Shaping a nanobody against a cyanobacterial tissue inhibitor of metalloproteinase

The starting design is a 114-residue nanobody that sits against helices and an adjoining loop of its target, a tissue inhibitor of metalloproteinase from Cyanobacteriota. All structures here are computer models, and all effects on binding are predicted from them rather than measured.

Target sequence: MKKMLLSAASLLAIFQATAAYACSCIPSNPQQSFESAQAVFAGRVIDVIQPNPDSEVQVRFEVSRIWKGQKRPQIVVMTSSSSASCGYSFQAGEQYLVYASRQKSQLETGLCSGTKPLSMAEQDLAVLGEGETPRPGR

Starting nanobody: DVQLQESGGGLVQAGGSLRLSCAASGSITSFFAVGWWRQAPGKEREFVARIINSDDITLADSVKGRFTISIDSAENTLALQMNRLKPEDTAVYYCFAFRNTMYWGQGTQVTVSS

A model of the two together, with the target as the first chain:
Amino acid sequence: MKKMLLSAASLLAIFQATAAYACSCIPSNPQQSFESAQAVFAGRVIDVIQPNPDSEVQVRFEVSRIWKGQKRPQIVVMTSSSSASCGYSFQAGEQYLVYASRQKSQLETGLCSGTKPLSMAEQDLAVLGEGETPRPGR
Amino acid sequence: DVQLQESGGGLVQAGGSLRLSCAASGSITSFFAVGWWRQAPGKEREFVARIINSDDITLADSVKGRFTISIDSAENTLALQMNRLKPEDTAVYYCFAFRNTMYWGQGTQVTVSS
């Protein structure tokens, strides 16, 4: 007499739950974003550089206001190459409020940093105030 | 629930001084940020001054050297000392505090006559 095997095929069909690779963040508020950051500034994207599809993205900003960090007219920030790894997608010519933390010797930002279009930063700016104008380069 | 109440507004001649106070129902030092905004008639609101973590002070460029912001822990109040007042300082001054959300006072009128 053949032993009844429980159908393993039904367990495999249930196992096809799609892995959600979407970046998931606890919503940050101005306090958490500011305290976690080593640089906080408003700036316009000058350029976005990614040497190859798997490289981190290098973003160079023309800085208009600074609340934390060095007061330089240009700041470079790194971000991950994809939103699945919580990379922030910057558009050249657009303005952002950037919260960046230092990773090794580089500033980094992402979807969970509180970085956002400057036009959506009303609550942040109400709390942070005007900030300082960057110094001319020497 | 946090309640903020401003006081100390009024009418003053140009070059004069006023001291605004903001009383909080909770401990003033427990907020991440406390500060002042102002709004003149027909104008958008304007940042004046704030304190982050009870020690990181920023003032608007238009008031630097004239205004001083401070916390009085004993009275549990936020203060704005306004010196060398100008007619363009005429506005309703609003106290704010931030802890997870923004809280606003009702505002106090400051009028600077020429």

Residues are numbered sequentially along each chain, not by an antibody scheme. The binder's Phe32, in CDR1, rests against target Gln31, Phe34, Glu35 and Val127. In CDR2, Ile52 meets target Phe34, and Arg50 hydrogen-bonds to the backbone of target Leu128. Phe96, Phe98 and Met102 of CDR3 gather around target Val127. From the framework, Trp37 hydrogen-bonds to the backbone of target Ala126, and Phe47 lies against target Gly129 and Glu130. Each variant is made from the best design so far, called the parent.

The first variant combines I52L, at the contact with target Phe34, and M102L, where methionine touches target Ala126 and Val127. Introduce the pair and what you get is an improvement in predicted binding, so both are carried forward. Leu52 keeps the same partner, while Leu102 packs against target Gln123. Leucine may fit one or both sites better, but neither change can be credited alone.

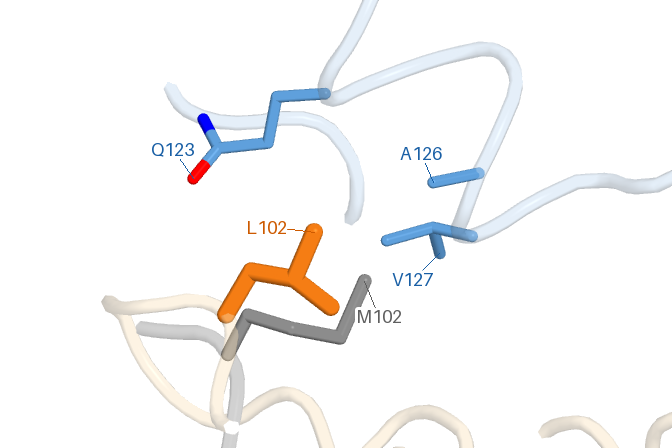
M102L beside target Gln123, Ala126 and Val127, with the old side chain gray, the new one orange and target residues blue. Here and below, any dashes link polar atoms that lie close in one sampled model; the text counts only contacts that most of the models share.

F32W enlarges the CDR1 ring that, in this parent, touches target Gln31, Phe34 and Val127. Swapping in tryptophan is predicted to leave the nanobody a stronger binder, and this variant becomes the parent. Trp32 retains those contacts, reaches target Pro30 and hydrogen-bonds to target Glu35. The indole probably suits this helix because it offers both a broad face for packing and an NH for the carboxylate.

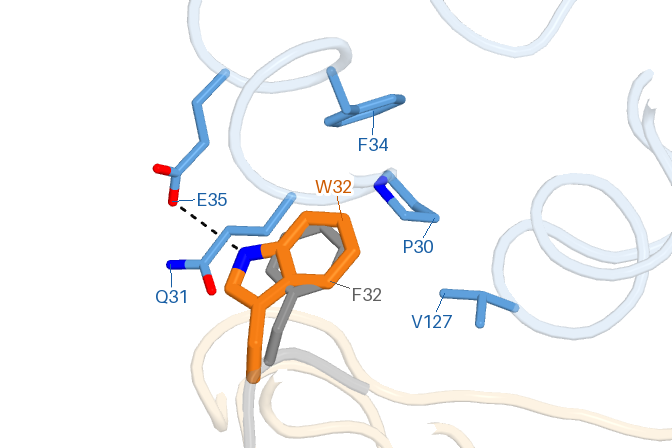
F32W among target Pro30, Gln31, Phe34, Glu35 and Val127.

The next variant joins two reversions, W32F and L52I, with N100G in CDR3. Binder Trp32 and Leu52 both touch target Phe34, while binder Asn100 hydrogen-bonds to target Asn29. Should these changes be adopted, the target is expected to be held more weakly, so the parent stays. Packing on target Phe34 survives, but the hydrogen bonds to target Glu35 and Asn29 disappear. Their loss is a plausible cause, though the effects cannot be separated.

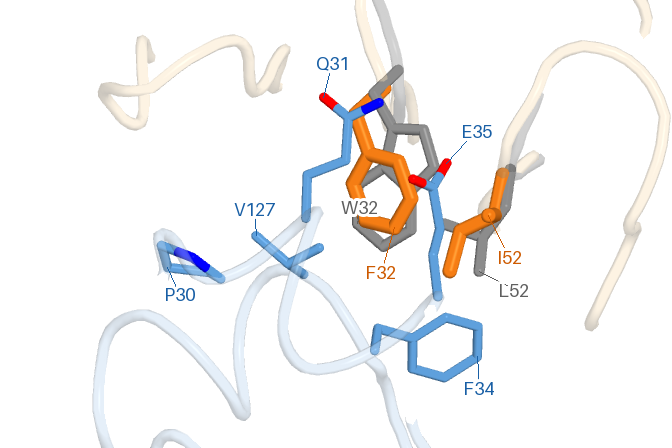
W32F and L52I with target Pro30, Gln31, Phe34, Glu35 and Val127.

L52T puts a smaller, more polar residue where leucine meets target Phe34. The outcome is a large predicted loss of binding, and leucine is retained. Thr52 makes no lasting contact, and binder Phe98 loses its packing against target Asn29. Threonine is probably too short and polar to cover the target's aromatic ring as leucine and isoleucine do.

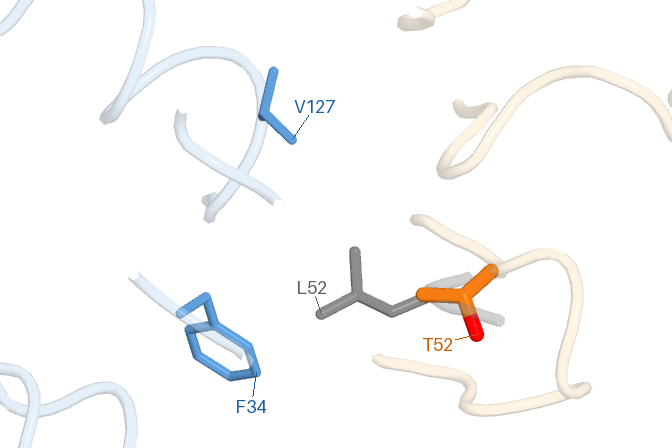
L52T near target Phe34 and Val127.

W32H replaces the indole that spans target Pro30, Gln31, Phe34 and Val127 and bonds to Glu35. The resulting nanobody is computed to be a far looser binder than the parent and is set aside. It cannot be placed reliably on the target. Histidine can also donate a hydrogen bond, which suggests that a donor is insufficient without a large nonpolar surface.

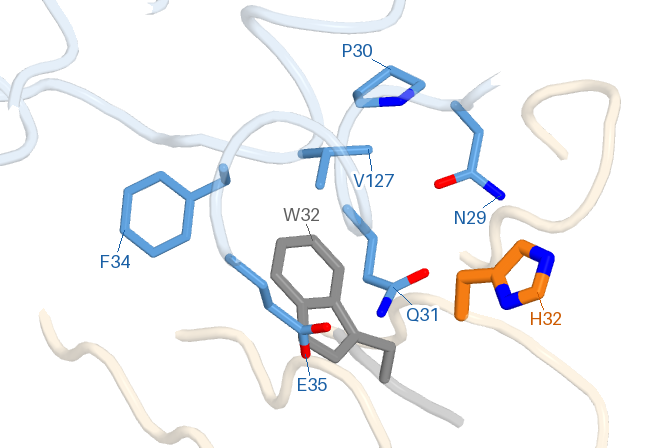
W32H with target Asn29, Pro30, Gln31, Phe34, Glu35 and Val127.

N53I alters a CDR2 residue with no stable target contact, and its companion L102I alters the leucine against target Gln123. With both changes, the modelled binder appears to bind less tightly, and neither is kept. Ile53 also finds no partner, while Ile102 shifts to target Ala126. Branching nearer the backbone may fit position 102 less well, although N53I could be responsible too.

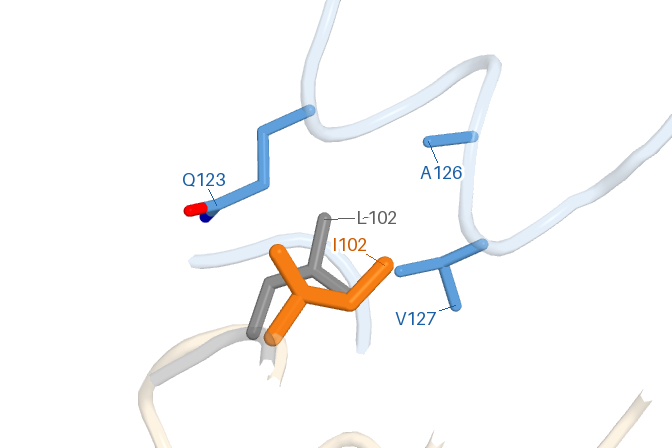
L102I beside target Gln123, Ala126 and Val127.

L102F changes only that leucine against target Gln123. Introduce the ring and predicted binding declines steeply, so the parent stands. Phe102 touches target Gln123, Ala126 and Val127, but binder Phe98 loses contact with target Asn29. The rigid ring may unsettle the rest of CDR3. Wider contact at one position need not make a better interface.

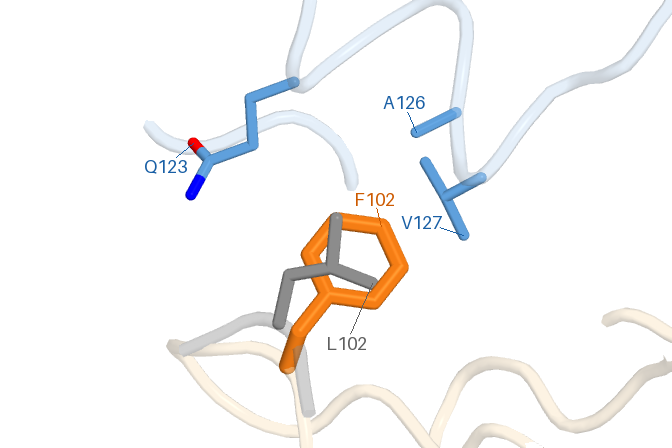
L102F beside target Gln123, Ala126 and Val127.

Another variant combines T58G in CDR2 with F98Y and R99Q in CDR3. Of the old residues, only Phe98 steadily engages the target, at Asn29, Pro30 and Val127. Swapping in all three yields a stronger predicted binder, which becomes the parent. Gln99 hydrogen-bonds to target Gln31, Tyr98 keeps target Pro30 and Val127, and Gly58 has no regular partner. Binder Leu102 no longer packs against target Gln123. The new hydrogen bond may explain the gain, but no variant isolates it.

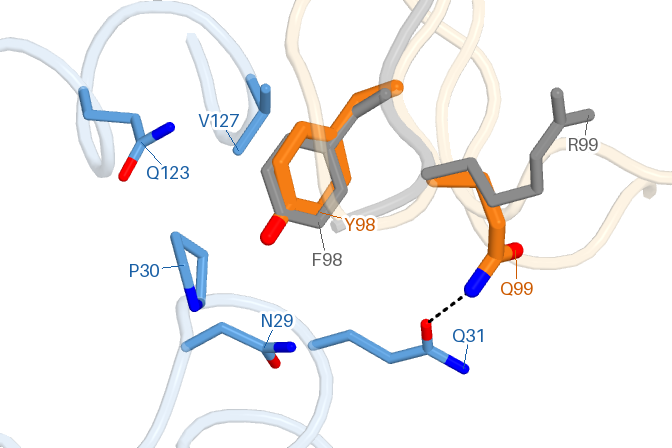
F98Y and R99Q with target Asn29, Pro30, Gln31, Gln123 and Val127.

R50M, Y98L and Q99E together replace the arginine bonded to target Leu128, the ring on target Pro30 and Val127, and the amide bonded to target Gln31. Should they be adopted, the predicted hold on the target is far weaker, so they are dropped. No dependable binding arrangement emerges. Methionine cannot reproduce arginine's hydrogen bonding, and the shift toward negative charge may suit this acidic surface poorly, but the lost ring could also matter.

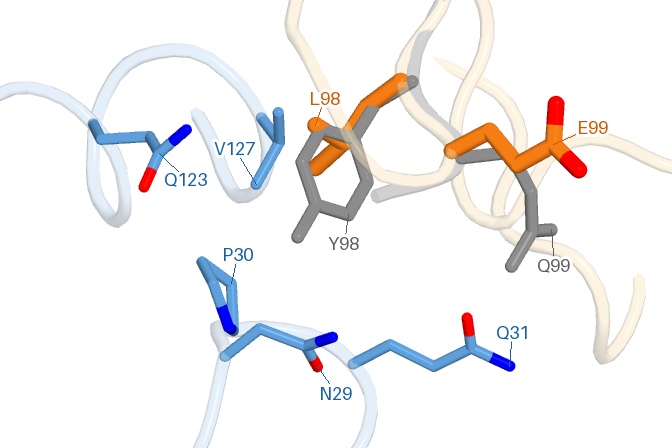
Y98L and Q99E, laid onto the parent's pose, with target Asn29, Pro30, Gln31, Gln123 and Val127.

W32L puts an aliphatic side chain where tryptophan now covers target Pro30, Gln31 and Phe34 and bonds to Glu35. The outcome is a large loss of computed binding, and tryptophan stays. The variant's position on the target is uncertain. Taken with phenylalanine and histidine, leucine suggests that this site needs a broad aromatic face as well as hydrophobicity.

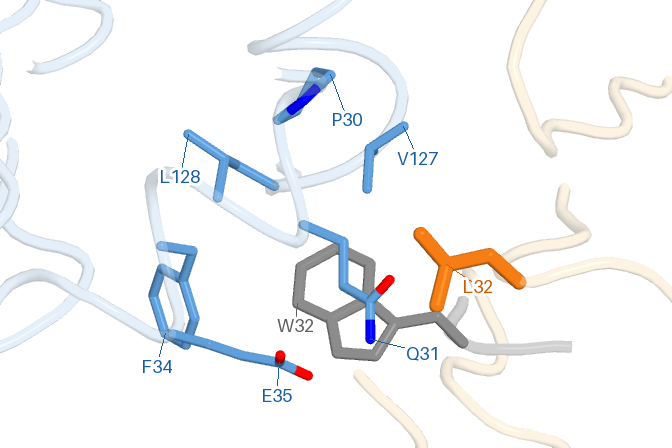
W32L with target Pro30, Gln31, Phe34, Glu35, Val127 and Leu128.

L59R changes a CDR2 leucine that grazes target Glu130, and L102W changes one that now only brushes target Ala126 and Val127. The pair gives a looser predicted binder than the parent and is not retained. Arg59 forms no persistent contact despite its positive charge. Trp102 packs against target Ala126 and Val127, and binder Tyr98 and Asn100 gain contacts with target Gln31. However, binder Trp32 loses its bond to target Glu35, and binder Phe47 and Phe96 lose their packing on target Glu130 and Val127, respectively. The new contacts seem not to repay those lost.

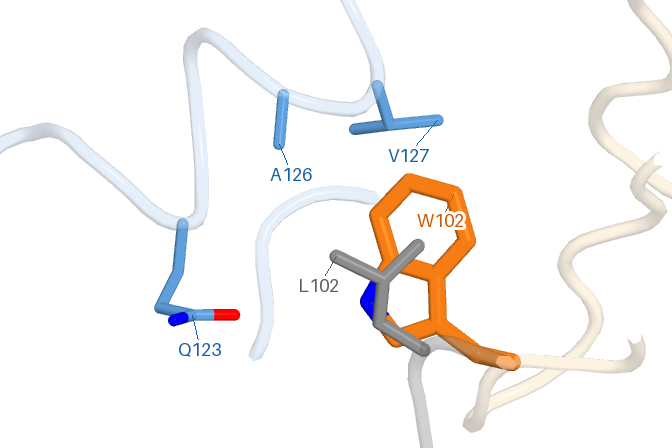
L102W beside target Gln123, Ala126 and Val127.

R50P replaces the arginine bonded to target Leu128, while L102Y replaces the leucine skimming target Ala126 and Val127. With these changes, the modelled binder appears to bind much less tightly, and the parent is unchanged. There is no trustworthy pose to inspect. Proline removes the side-chain donor and may distort the backbone, while tyrosine may share phenylalanine's difficulty at position 102.

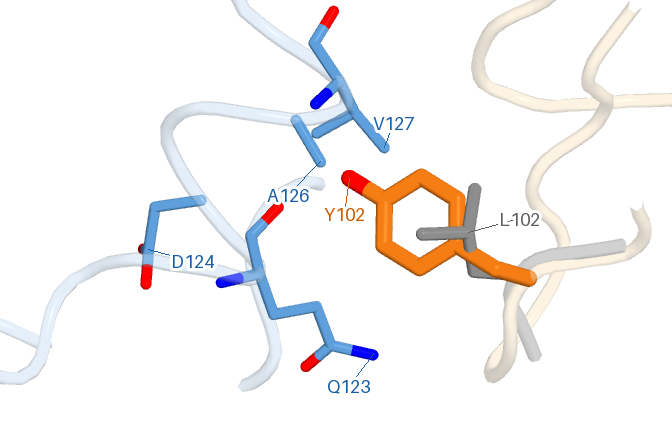
L102Y, laid onto the parent's pose, with target Gln123, Asp124, Ala126 and Val127.

A33P alters a CDR1 alanine in light contact with target Val127. Introduce proline and what you get is a sharp decline in predicted binding, so alanine remains. The variant has no well-defined placement. Proline restricts the backbone and removes its NH, which could disturb the fold that presents neighbouring Trp32.

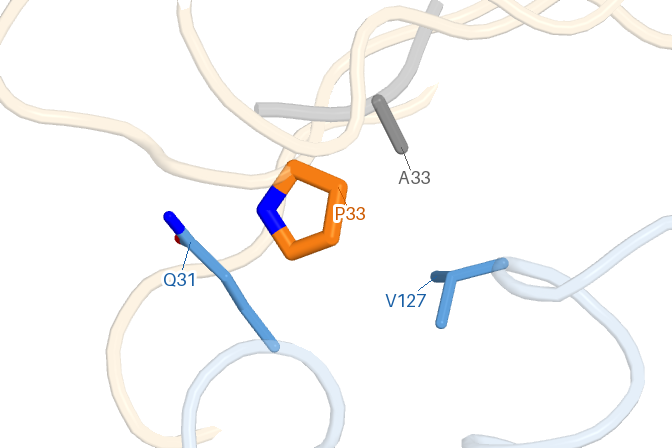
A33P near target Gln31 and Val127.

D56A removes a CDR2 carboxylate at the fringe of target Phe34. Swapping in alanine is expected to leave the nanobody about as good a binder, and the parent is kept. Ala56 makes no sustained contact, so the aspartate's glancing touch probably contributes little.

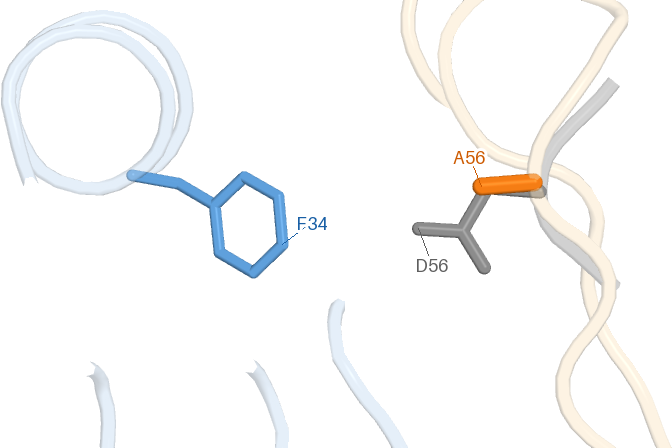
D56A near target Phe34.

R50A shortens the residue bonded to target Leu128, and Y98M replaces the ring on target Pro30 and Val127. Should both be adopted, the target is predicted to be held far more weakly, so neither is carried forward. The complex is too uncertain for contacts to be assigned. Every variant lacking binder Arg50 fares this way, which suggests that it matters, but each also carries another potentially damaging change.

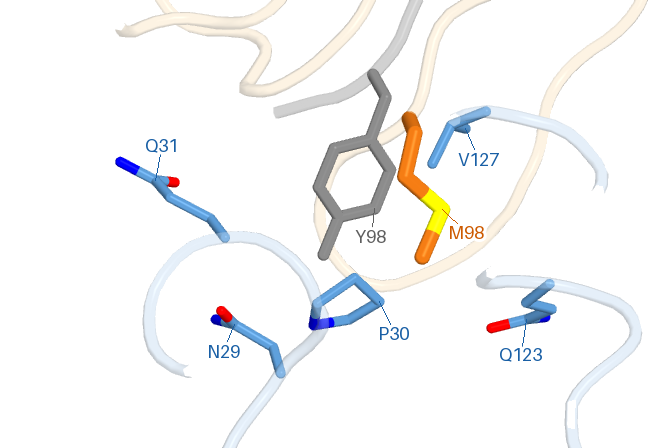
Y98M with target Asn29, Pro30, Gln31, Gln123 and Val127.

The best design overall carries F32W, I52L, T58G, F98Y, R99Q and M102L, and its predicted binding is far better than that of the starting nanobody.

Final sequence: DVQLQESGGGLVQAGGSLRLSCAASGSITSFWAVGWWRQAPGKEREFVARILNSDDIGLADSVKGRFTISIDSAENTLALQMNRLKPEDTAVYYCFAYQNTLYWGQGTQVTVSS

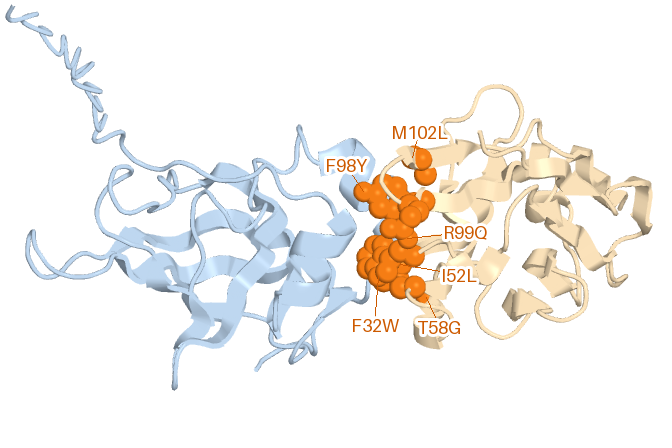
The final complex, with the target pale blue, the binder pale orange and side chains that differ from the start as orange spheres.

The predictions favor a binder that covers the target's helical surface around Pro30, Phe34 and Val127 with nonpolar side chains and supplies hydrogen bonds nearby. The clearest preferences are tryptophan at binder position 32, which both packs and bonds to target Glu35, and a hydrophobic residue such as leucine at 52. In CDR3, the favored design has aromatic rings at 96 and 98 against target Val127, glutamine at 99 for target Gln31, and leucine at 102, although the changes there were gained only in combinations. It also keeps Arg50 and framework Trp37 bonded to the target backbone, and Phe47 against the target loop.

The predictions disfavor smaller side chains at binder position 32, proline at 33, a short polar residue at 52, aromatic rings at 102, and combinations that remove Arg50 or the ring at 98. They also argue against adding contacts at the expense of those already in place.